The target was an Rrf2 family transcriptional regulator from Planctomycetales.

Target sequence: MKLSRAALYGLHCLLQLAENDQQGPVPCRALAERGRMPERFLLQVLRTMVNADLLVSTRGVEGGYRLARPAAEITLLDLVEATEGKLTPEPPDVGNLSPAVSAQITAGLAEAVDAQRRCLAGVTMAELLAAEPEQADQHAVAG

Starting nanobody, numbered sequentially along the chain: EVQLVESGGGVVQPGGSLRLSCVASRINIGREVMAWYRQTPGNQRDWLATIKPDGKTYYADSVKGRFTVSRDNAKNTVYLQMNSLRPEDTALYYCRDNVFDYWGQGTLVTVSS

In silico complex, binder last:
């Protein structure tokens, strides 16, 4: 499985916002600069995530984007389905396969998709944020 | 078909305790990411707690320290232990499978004197 560019940029934004949730909304330009992401493309990704209830937008001088839900609730599955659509199996459409062969292929594809959904649903933004090293170690190394 | 059935709701006084149960059928909850939500009339469902297959749990700030999610894989059941209940905990409580977006019908909890 390979995440799209939209999903990867969306992921980076979710992590930035989860890290700084108490500091207020973050404008698209700031998210784009920190993540080295094209601003115009990122604006499309952010709008998609607002429509999927992962983000809320606010207007004004101090406006921007915030998480719509707690980081402990938001998962990789939520992100993937917001940016790439629902994960569904596609059964074979080849008329020359026997019913028994077609059934085994269909069952295998469904099980693979189910496994993808379980794996992605098990990873929260809060978990990903907690995996980052402590800043004291980063300052000591850079020092 | 997959079914999630919540039970254990009722009327309790402030400061009281309740234990909610969610019994699942046609799905193995030991493989699922399971969650509890609640809803008051006219509002969106609020996430409360999640339990993962590996046993890790996560809680909303509003219930952390008062509510505990757990499960019994042999009974295919997820629990929500609710302690130190307050009138603002009055709501319809739902069990959800977050992997496949299955919801129960809910069980009503009323906290009043």
């Amino acid at each position: 499985m390979k995440l799209s560019r939209a999903a990867l940029y969306g992921l980076h934004c979710l992590l930035q916002l989860a890290e700084n949730d108490q500091q207020g909304p973050v404008p698209c330009r700031a998210l784009a600069e920190r993540g080295r992401m094209p601003e115009r493309f990122l604006l499309q990704v952010l709008r998609t995530m607002v429509n999927a209830d992962l983000l809320v937008s606010t207007r004004g001088v101090e406006g921007g984007y915030r998480l719509a839900r707690p980081a402990a609730e938001i998962t990789l599955l939520d992100l993937v389905e917001a940016t790439e659509g629902k994960l569904t199996p596609e059964p074979p459409d080849v008329g020359n396969l026997s019913p028994a062969v077609s059934a085994q292929i269909t069952a295998g594809l469904a099980e693979a998709v189910d496994a993808q959904r379980r794996c992605l649903a098990g990873v929260t933004m809060a978990e990903l944020l907690a995996a980052e090293p402590e800043q004291a170690d980063q300052h000591a190394v850079a020092g | 078909e997959v079914q999630l059935v919540e039970s254990g709701g009722g009327v309790v006084q402030p400061g009281g305790s309740l234990r909610l149960s969610c019994v699942a059928s046609r799905i193995n909850i030991g493989r699922e990411v399971m969650a509890w939500y609640r809803q008051t009339p006219g509002n969106q469902r609020d996430w409360l707690a999640t339990i993962k297959p590996d046993g890790k749990t996560y809680y909303a700030d509003s219930v952390k320290g008062r509510f505990t999610v757990s499960r019994d894989n042999a009974k295919n059941t997820v629990y929500l232990q609710m302690n130190s209940l307050r009138p603002e905990d009055t709501a319809l409580y739902y069990c959800r499978d977050n992997v496949f977006d299955y919801w129960g019908q809910g069980t009503l909890v009323t906290v009043s004197s």

All structures and binding changes described here were computational predictions, not measurements.

## Variant 1: N28T and E32D

Both substitutions lay in the binder's CDR1, where N28 had no stable contact with the target and E32 formed a salt bridge with R118 on a target helix. With N28T and E32D, the binder ended up with better predicted binding, and this variant became the baseline.

T28 also made no lasting contact, D32 kept the salt bridge, and binder K56 lost its own bridge to target E127. The shorter acid may have suited R118 better, but the contacts did not explain the gain, and neither substitution was tested alone.

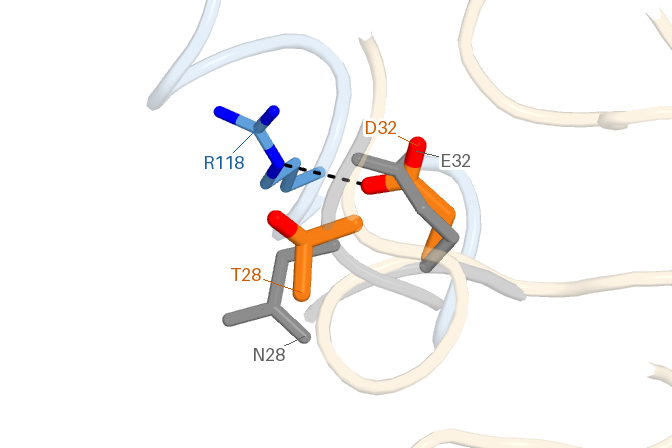
E32D and N28T with target R118, showing old side chains in gray, new ones in orange and the target residue in blue. Each close-up shows one of several predicted models, with close polar atoms joined by dashes; the text follows the consensus of the predictions, so the two can differ.

## Variant 2: Y58W and F100I

In CDR2, Y58 lay against target A72 and E127 and hydrogen-bonded to the latter, while F100 in CDR3 rested on target D114, R117 and R118. Together, Y58W and F100I were predicted to be unfavorable for binding, and the baseline stood.

W58 kept the packing without the hydrogen bond, and I100 only grazed R117. Salt bridges appeared from binder K56 to target E127 and from binder D101 to target K86. Either substitution could have caused the decline.

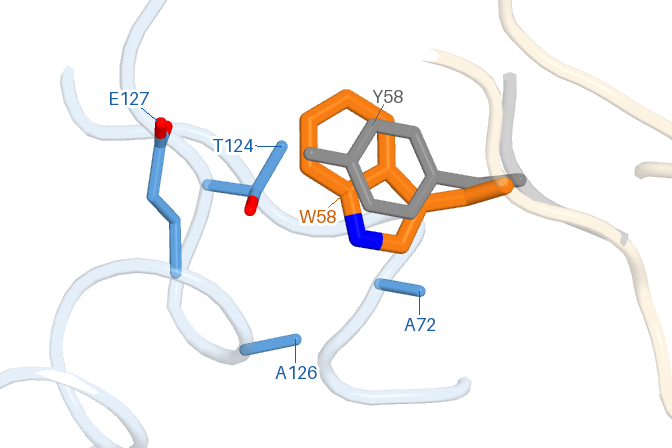
Y58W with target A72, T124, A126 and E127.

## Variant 3: F100I

F100I alone replaced the CDR3 ring that covered target D114, R117 and R118. Were it adopted, the target would be expected to be held more weakly, so F100 stayed.

Again I100 only brushed R117, and binder D101 paired with target K86. A broad aromatic face can lie along arginine side chains, and the smaller, branched isoleucine probably could not cover that surface. Since this substitution was harmful by itself, the effect of Y58W remained unresolved.

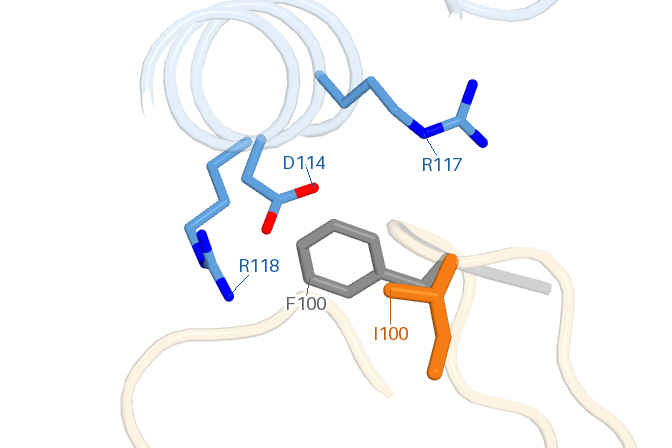
F100I with target D114, R117 and R118.

## Variant 4: V99D

V99D changed a CDR3 valine that nestled against target R117 and R118 and made a backbone hydrogen bond to R117. Set against the baseline, the variant's predicted binding was far inferior, and it was dropped.

The binder could not be placed reliably, so no new contacts could be read. Although nearby arginines might seem to invite an acid, the cost of stripping water from a carboxylate in a close-packed site may have outweighed any attraction.

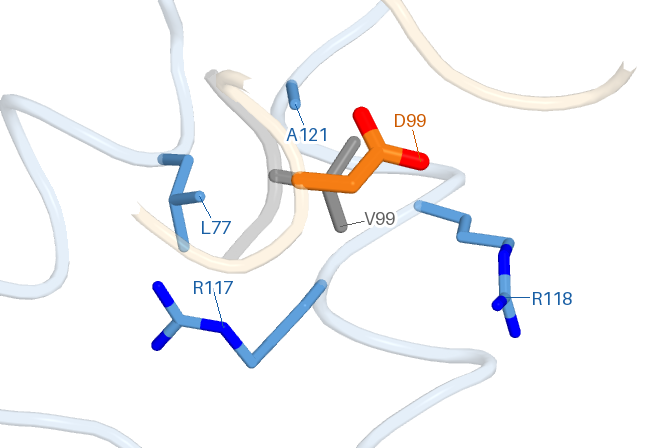
V99D laid onto the baseline's pose, with target L77, R117, R118 and A121.

## Variant 5: R31Q

R31Q neutralized a CDR1 arginine that leaned on target R118 despite their shared positive charge. The binder ended up binding about as well as before in the prediction, and R31 was retained.

Q31 made only slight contact with R118. Relief from repulsion may have offset the lost packing, or neither may have mattered much.

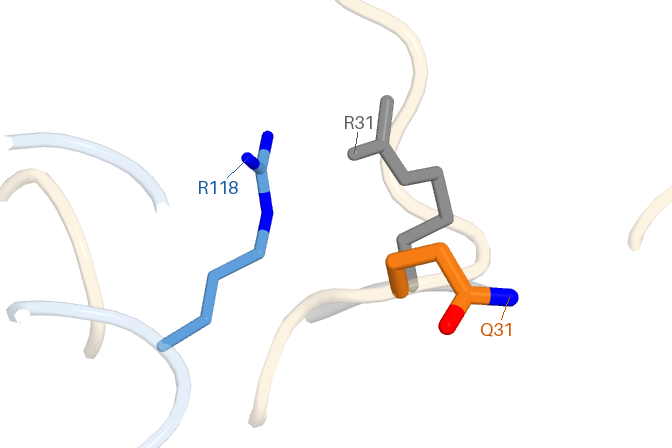
R31Q with target R118.

## Variant 6: N98K

N98K replaced a CDR3 asparagine that only skimmed target L77 and A121. The substitution was computed to be favorable for binding and joined the baseline.

K98 formed a salt bridge with E73 in a target loop and a hydrogen bond to its backbone. Binder R96 also gained a salt bridge to E73. The long, positive side chain probably helped by turning a little-used position into an anchor on this acidic residue.

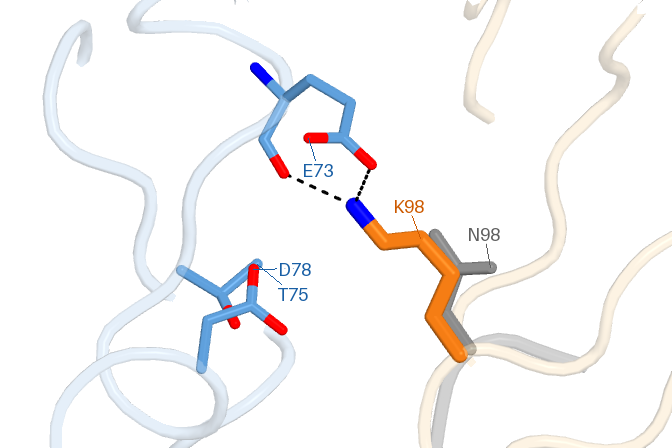
N98K with target E73, T75 and D78.

## Variant 7: Y58M

Y58M removed the CDR2 tyrosine, which in this baseline lay against target E127 and hydrogen-bonded to it. With the substitution adopted, the target was predicted to be held more tightly, so M58 was carried forward.

M58 settled against target T124 instead. A nonpolar side chain less bulky than the ring may have fitted beside this loop more easily, even at the cost of a hydrogen bond.

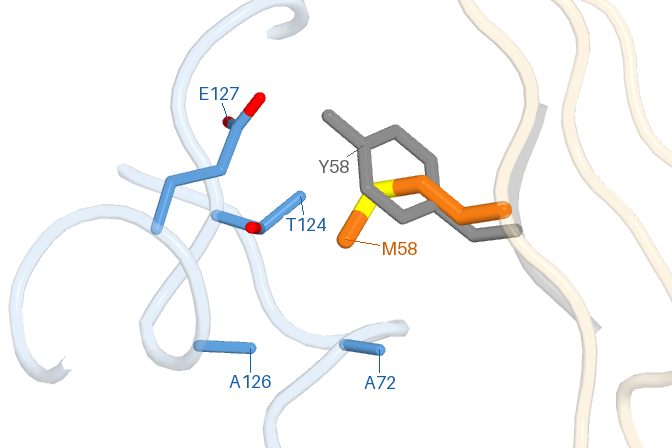
Y58M with target A72, T124, A126 and E127.

## Variant 8: K52M

K52M altered a CDR2 lysine that rested on target G122, hydrogen-bonded to its backbone and formed a salt bridge with target E127. Compared with the baseline, modelled binding was essentially indistinguishable, and K52 stayed.

M52 preserved only the packing against G122. The polar interactions apparently added little net benefit, perhaps because water competed for the same groups.

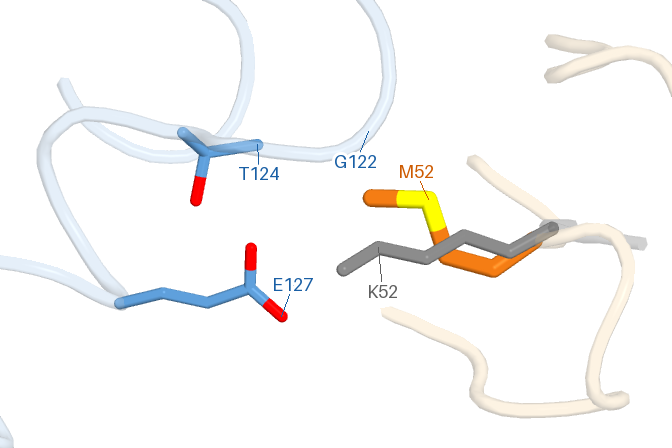
K52M with target G122, T124 and E127.

## Variant 9: D32F

D32F put an aromatic ring in place of the CDR1 acid that paired with target R118. The binder ended up with worse predicted binding, and the baseline was unchanged.

F32 found no consistent partner, and binder F100 lost its packing against R118. This suggested that the salt bridge also held the arginine where F100 could reach it.

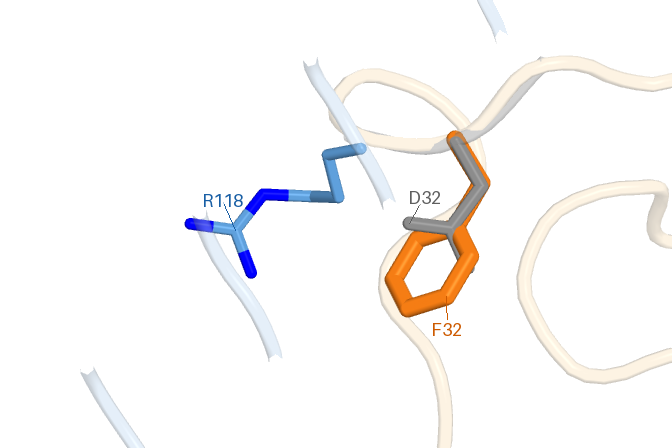
D32F with target R118.

## Variant 10: V99Y

V99Y enlarged the CDR3 residue that sat against target R117 and R118, with a backbone hydrogen bond to R117. It was predicted to be strongly unfavorable for binding and was not kept.

No dependable arrangement of the complex emerged. Tyrosine may have been too large for the space valine occupied against the helix, though there were no reliable contacts to confirm this.

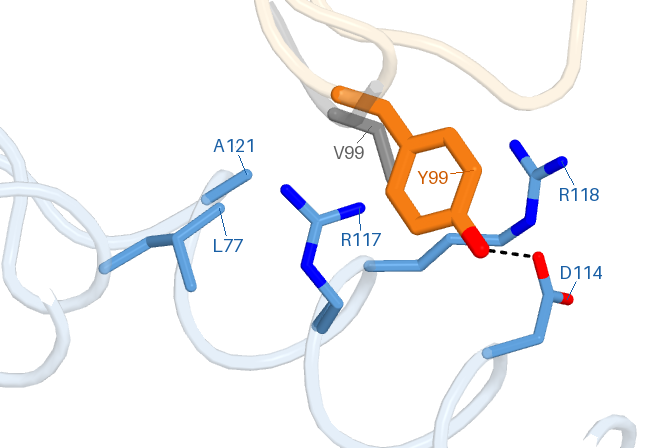
V99Y with target L77, D114, R117, R118 and A121.

## Variant 11: D32H

D32H exchanged the binder's salt-bridge partner for target R118 with a polar, mostly neutral ring. Had it been adopted, the predicted hold on the target would have been weaker, so D32 remained.

H32 hardly reached R118, and binder F100 again lost contact with that arginine. Polarity alone seemed unable to stand in for the negative charge.

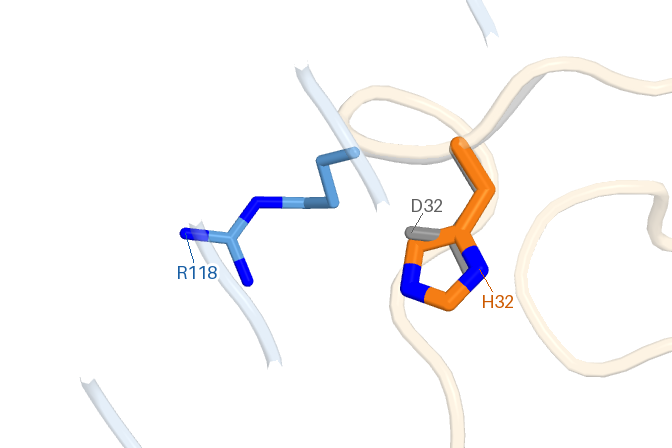
D32H with target R118.

## Variant 12: M58V

M58V shortened the CDR2 side chain that rested on target T124. Set beside the baseline, the variant showed about the same computed binding, and M58 was kept.

V58 made only glancing contact with target A72. The T124 contact therefore looked dispensable, and the earlier gain from Y58M may have owed more to removing tyrosine than to adding methionine.

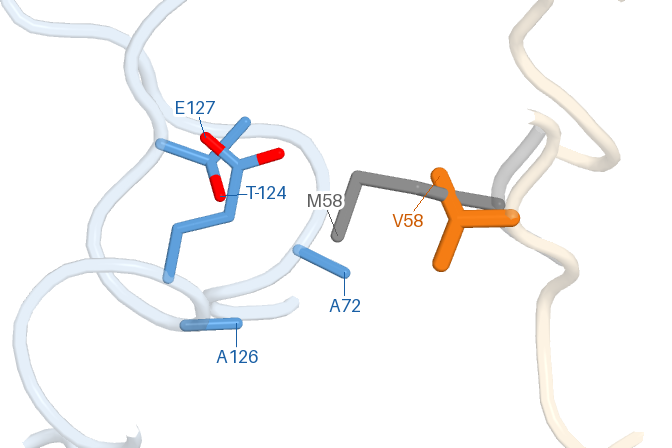
M58V with target A72, T124, A126 and E127.

## Variant 13: V99Q

V99Q introduced a neutral amide where the binder's valine met target R117 and R118 and made its backbone hydrogen bond to R117. The binder ended up binding far worse in the prediction, and V99 stayed.

Q99 kept those contacts, but neighboring F100 lost its packing against target R118. That change alone did not clearly explain so large a drop. Taken with aspartate and tyrosine, glutamine suggested that the site needed a compact, nonpolar side chain.

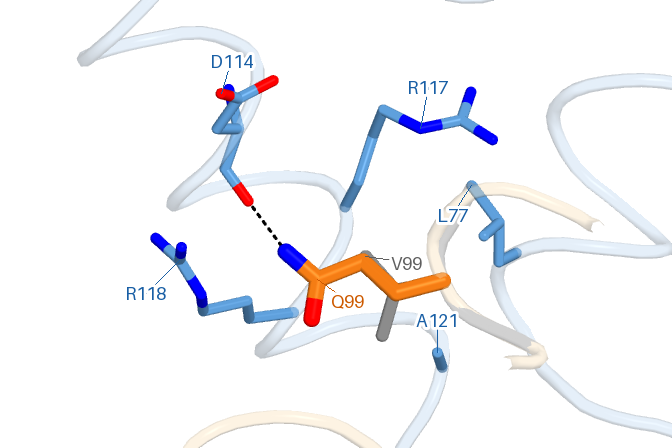
V99Q with target L77, D114, R117, R118 and A121.

## Variant 14: D32F and K98R

This variant changed binder D32, which paired with target R118, and binder K98, which engaged both the charge and the backbone of target E73. The combination of D32F and K98R was modelled as unfavorable for binding, and neither was carried forward.

F32 now lay against R118, but binder F100 again lost that contact. R98 kept the hydrogen bond to the E73 backbone, moved its salt bridge to target D78 and came close to the positive target R69. Binder R96 lost its bridge to E73, and binder D101 approached the similarly charged target E81. D32F had already been harmful alone, so these changes did not establish a separate penalty for K98R.

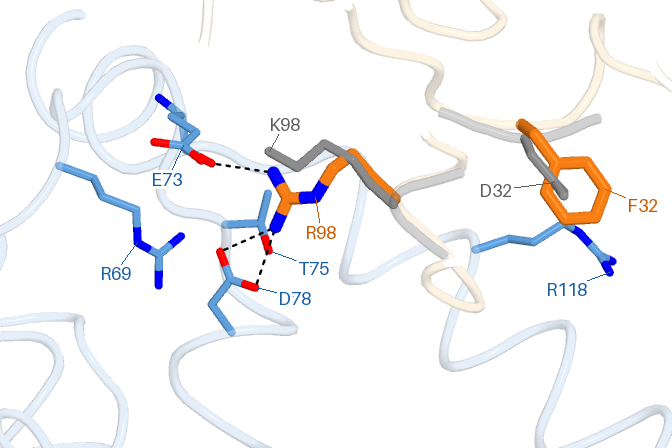
K98R and D32F with target R69, E73, T75, D78 and R118.

## Variant 15: R31K

R31K preserved the positive charge of the CDR1 arginine lying against target R118. If it were adopted, the target would be expected to be held about equally tightly, and the baseline was left alone.

K31 only grazed R118. Losing the packing while keeping the charge had little effect, which suggested that the packing contributed little.

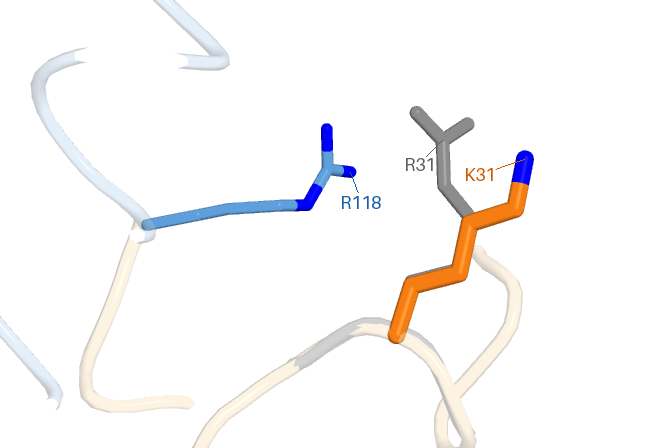
R31K with target R118.

## Variant 16: R31E

R31E reversed the charge of the same binder arginine beside target R118. Against the baseline, predicted binding was again comparable, and R31 remained.

E31 formed a salt bridge with R118 to no evident advantage. With binder D32 already paired to that arginine, a second acid may have had little to add.

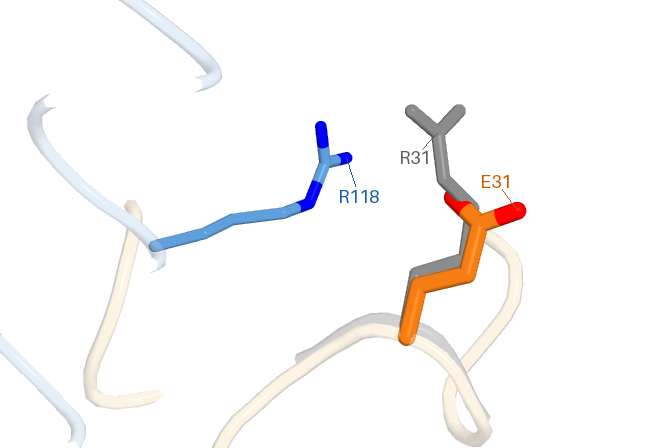
R31E with target R118.

## The final design and the target's preferences

The best design carried N28T, E32D, Y58M and N98K. Its predicted binding was far better than that of the starting nanobody, and its interface was modelled with confidence.

Final sequence: EVQLVESGGGVVQPGGSLRLSCVASRITIGRDVMAWYRQTPGNQRDWLATIKPDGKTMYADSVKGRFTVSRDNAKNTVYLQMNSLRPEDTALYYCRDKVFDYWGQGTLVTVSS

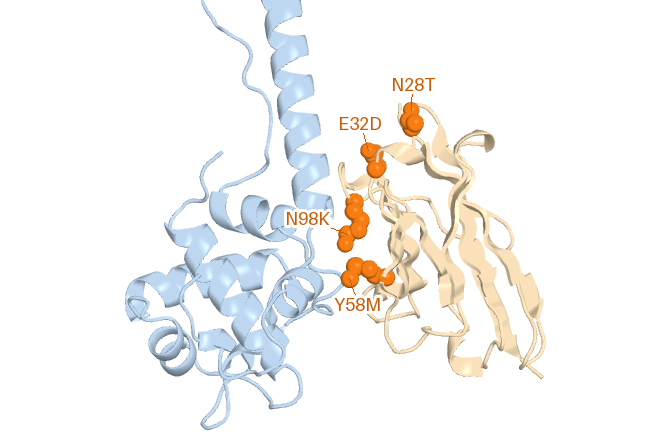
The whole final complex, with the target in pale blue, the binder in pale orange and side chains that differ from the start as orange spheres.

At the target helix bearing D114, R117 and R118, the predictions favored a binder with compact, nonpolar valine at 99, aromatic phenylalanine at 100 and an acid at 32 to pair with R118. At target E73, they favored lysine at binder position 98, supported by R96. Binder framework residues Y37 and W47 also met that loop, and binder V33 rested on target A121, but these three and R96 were never varied.

In CDR2, the predictions preferred methionine to tyrosine at 58, with valine serving about as well as methionine. Binder position 52 tolerated methionine, and position 31 accepted positive, neutral and negative side chains alike. The changes to avoid were a neutral ring at 32, isoleucine in place of the ring at 100 and, above all, a charged, polar or bulky replacement for V99.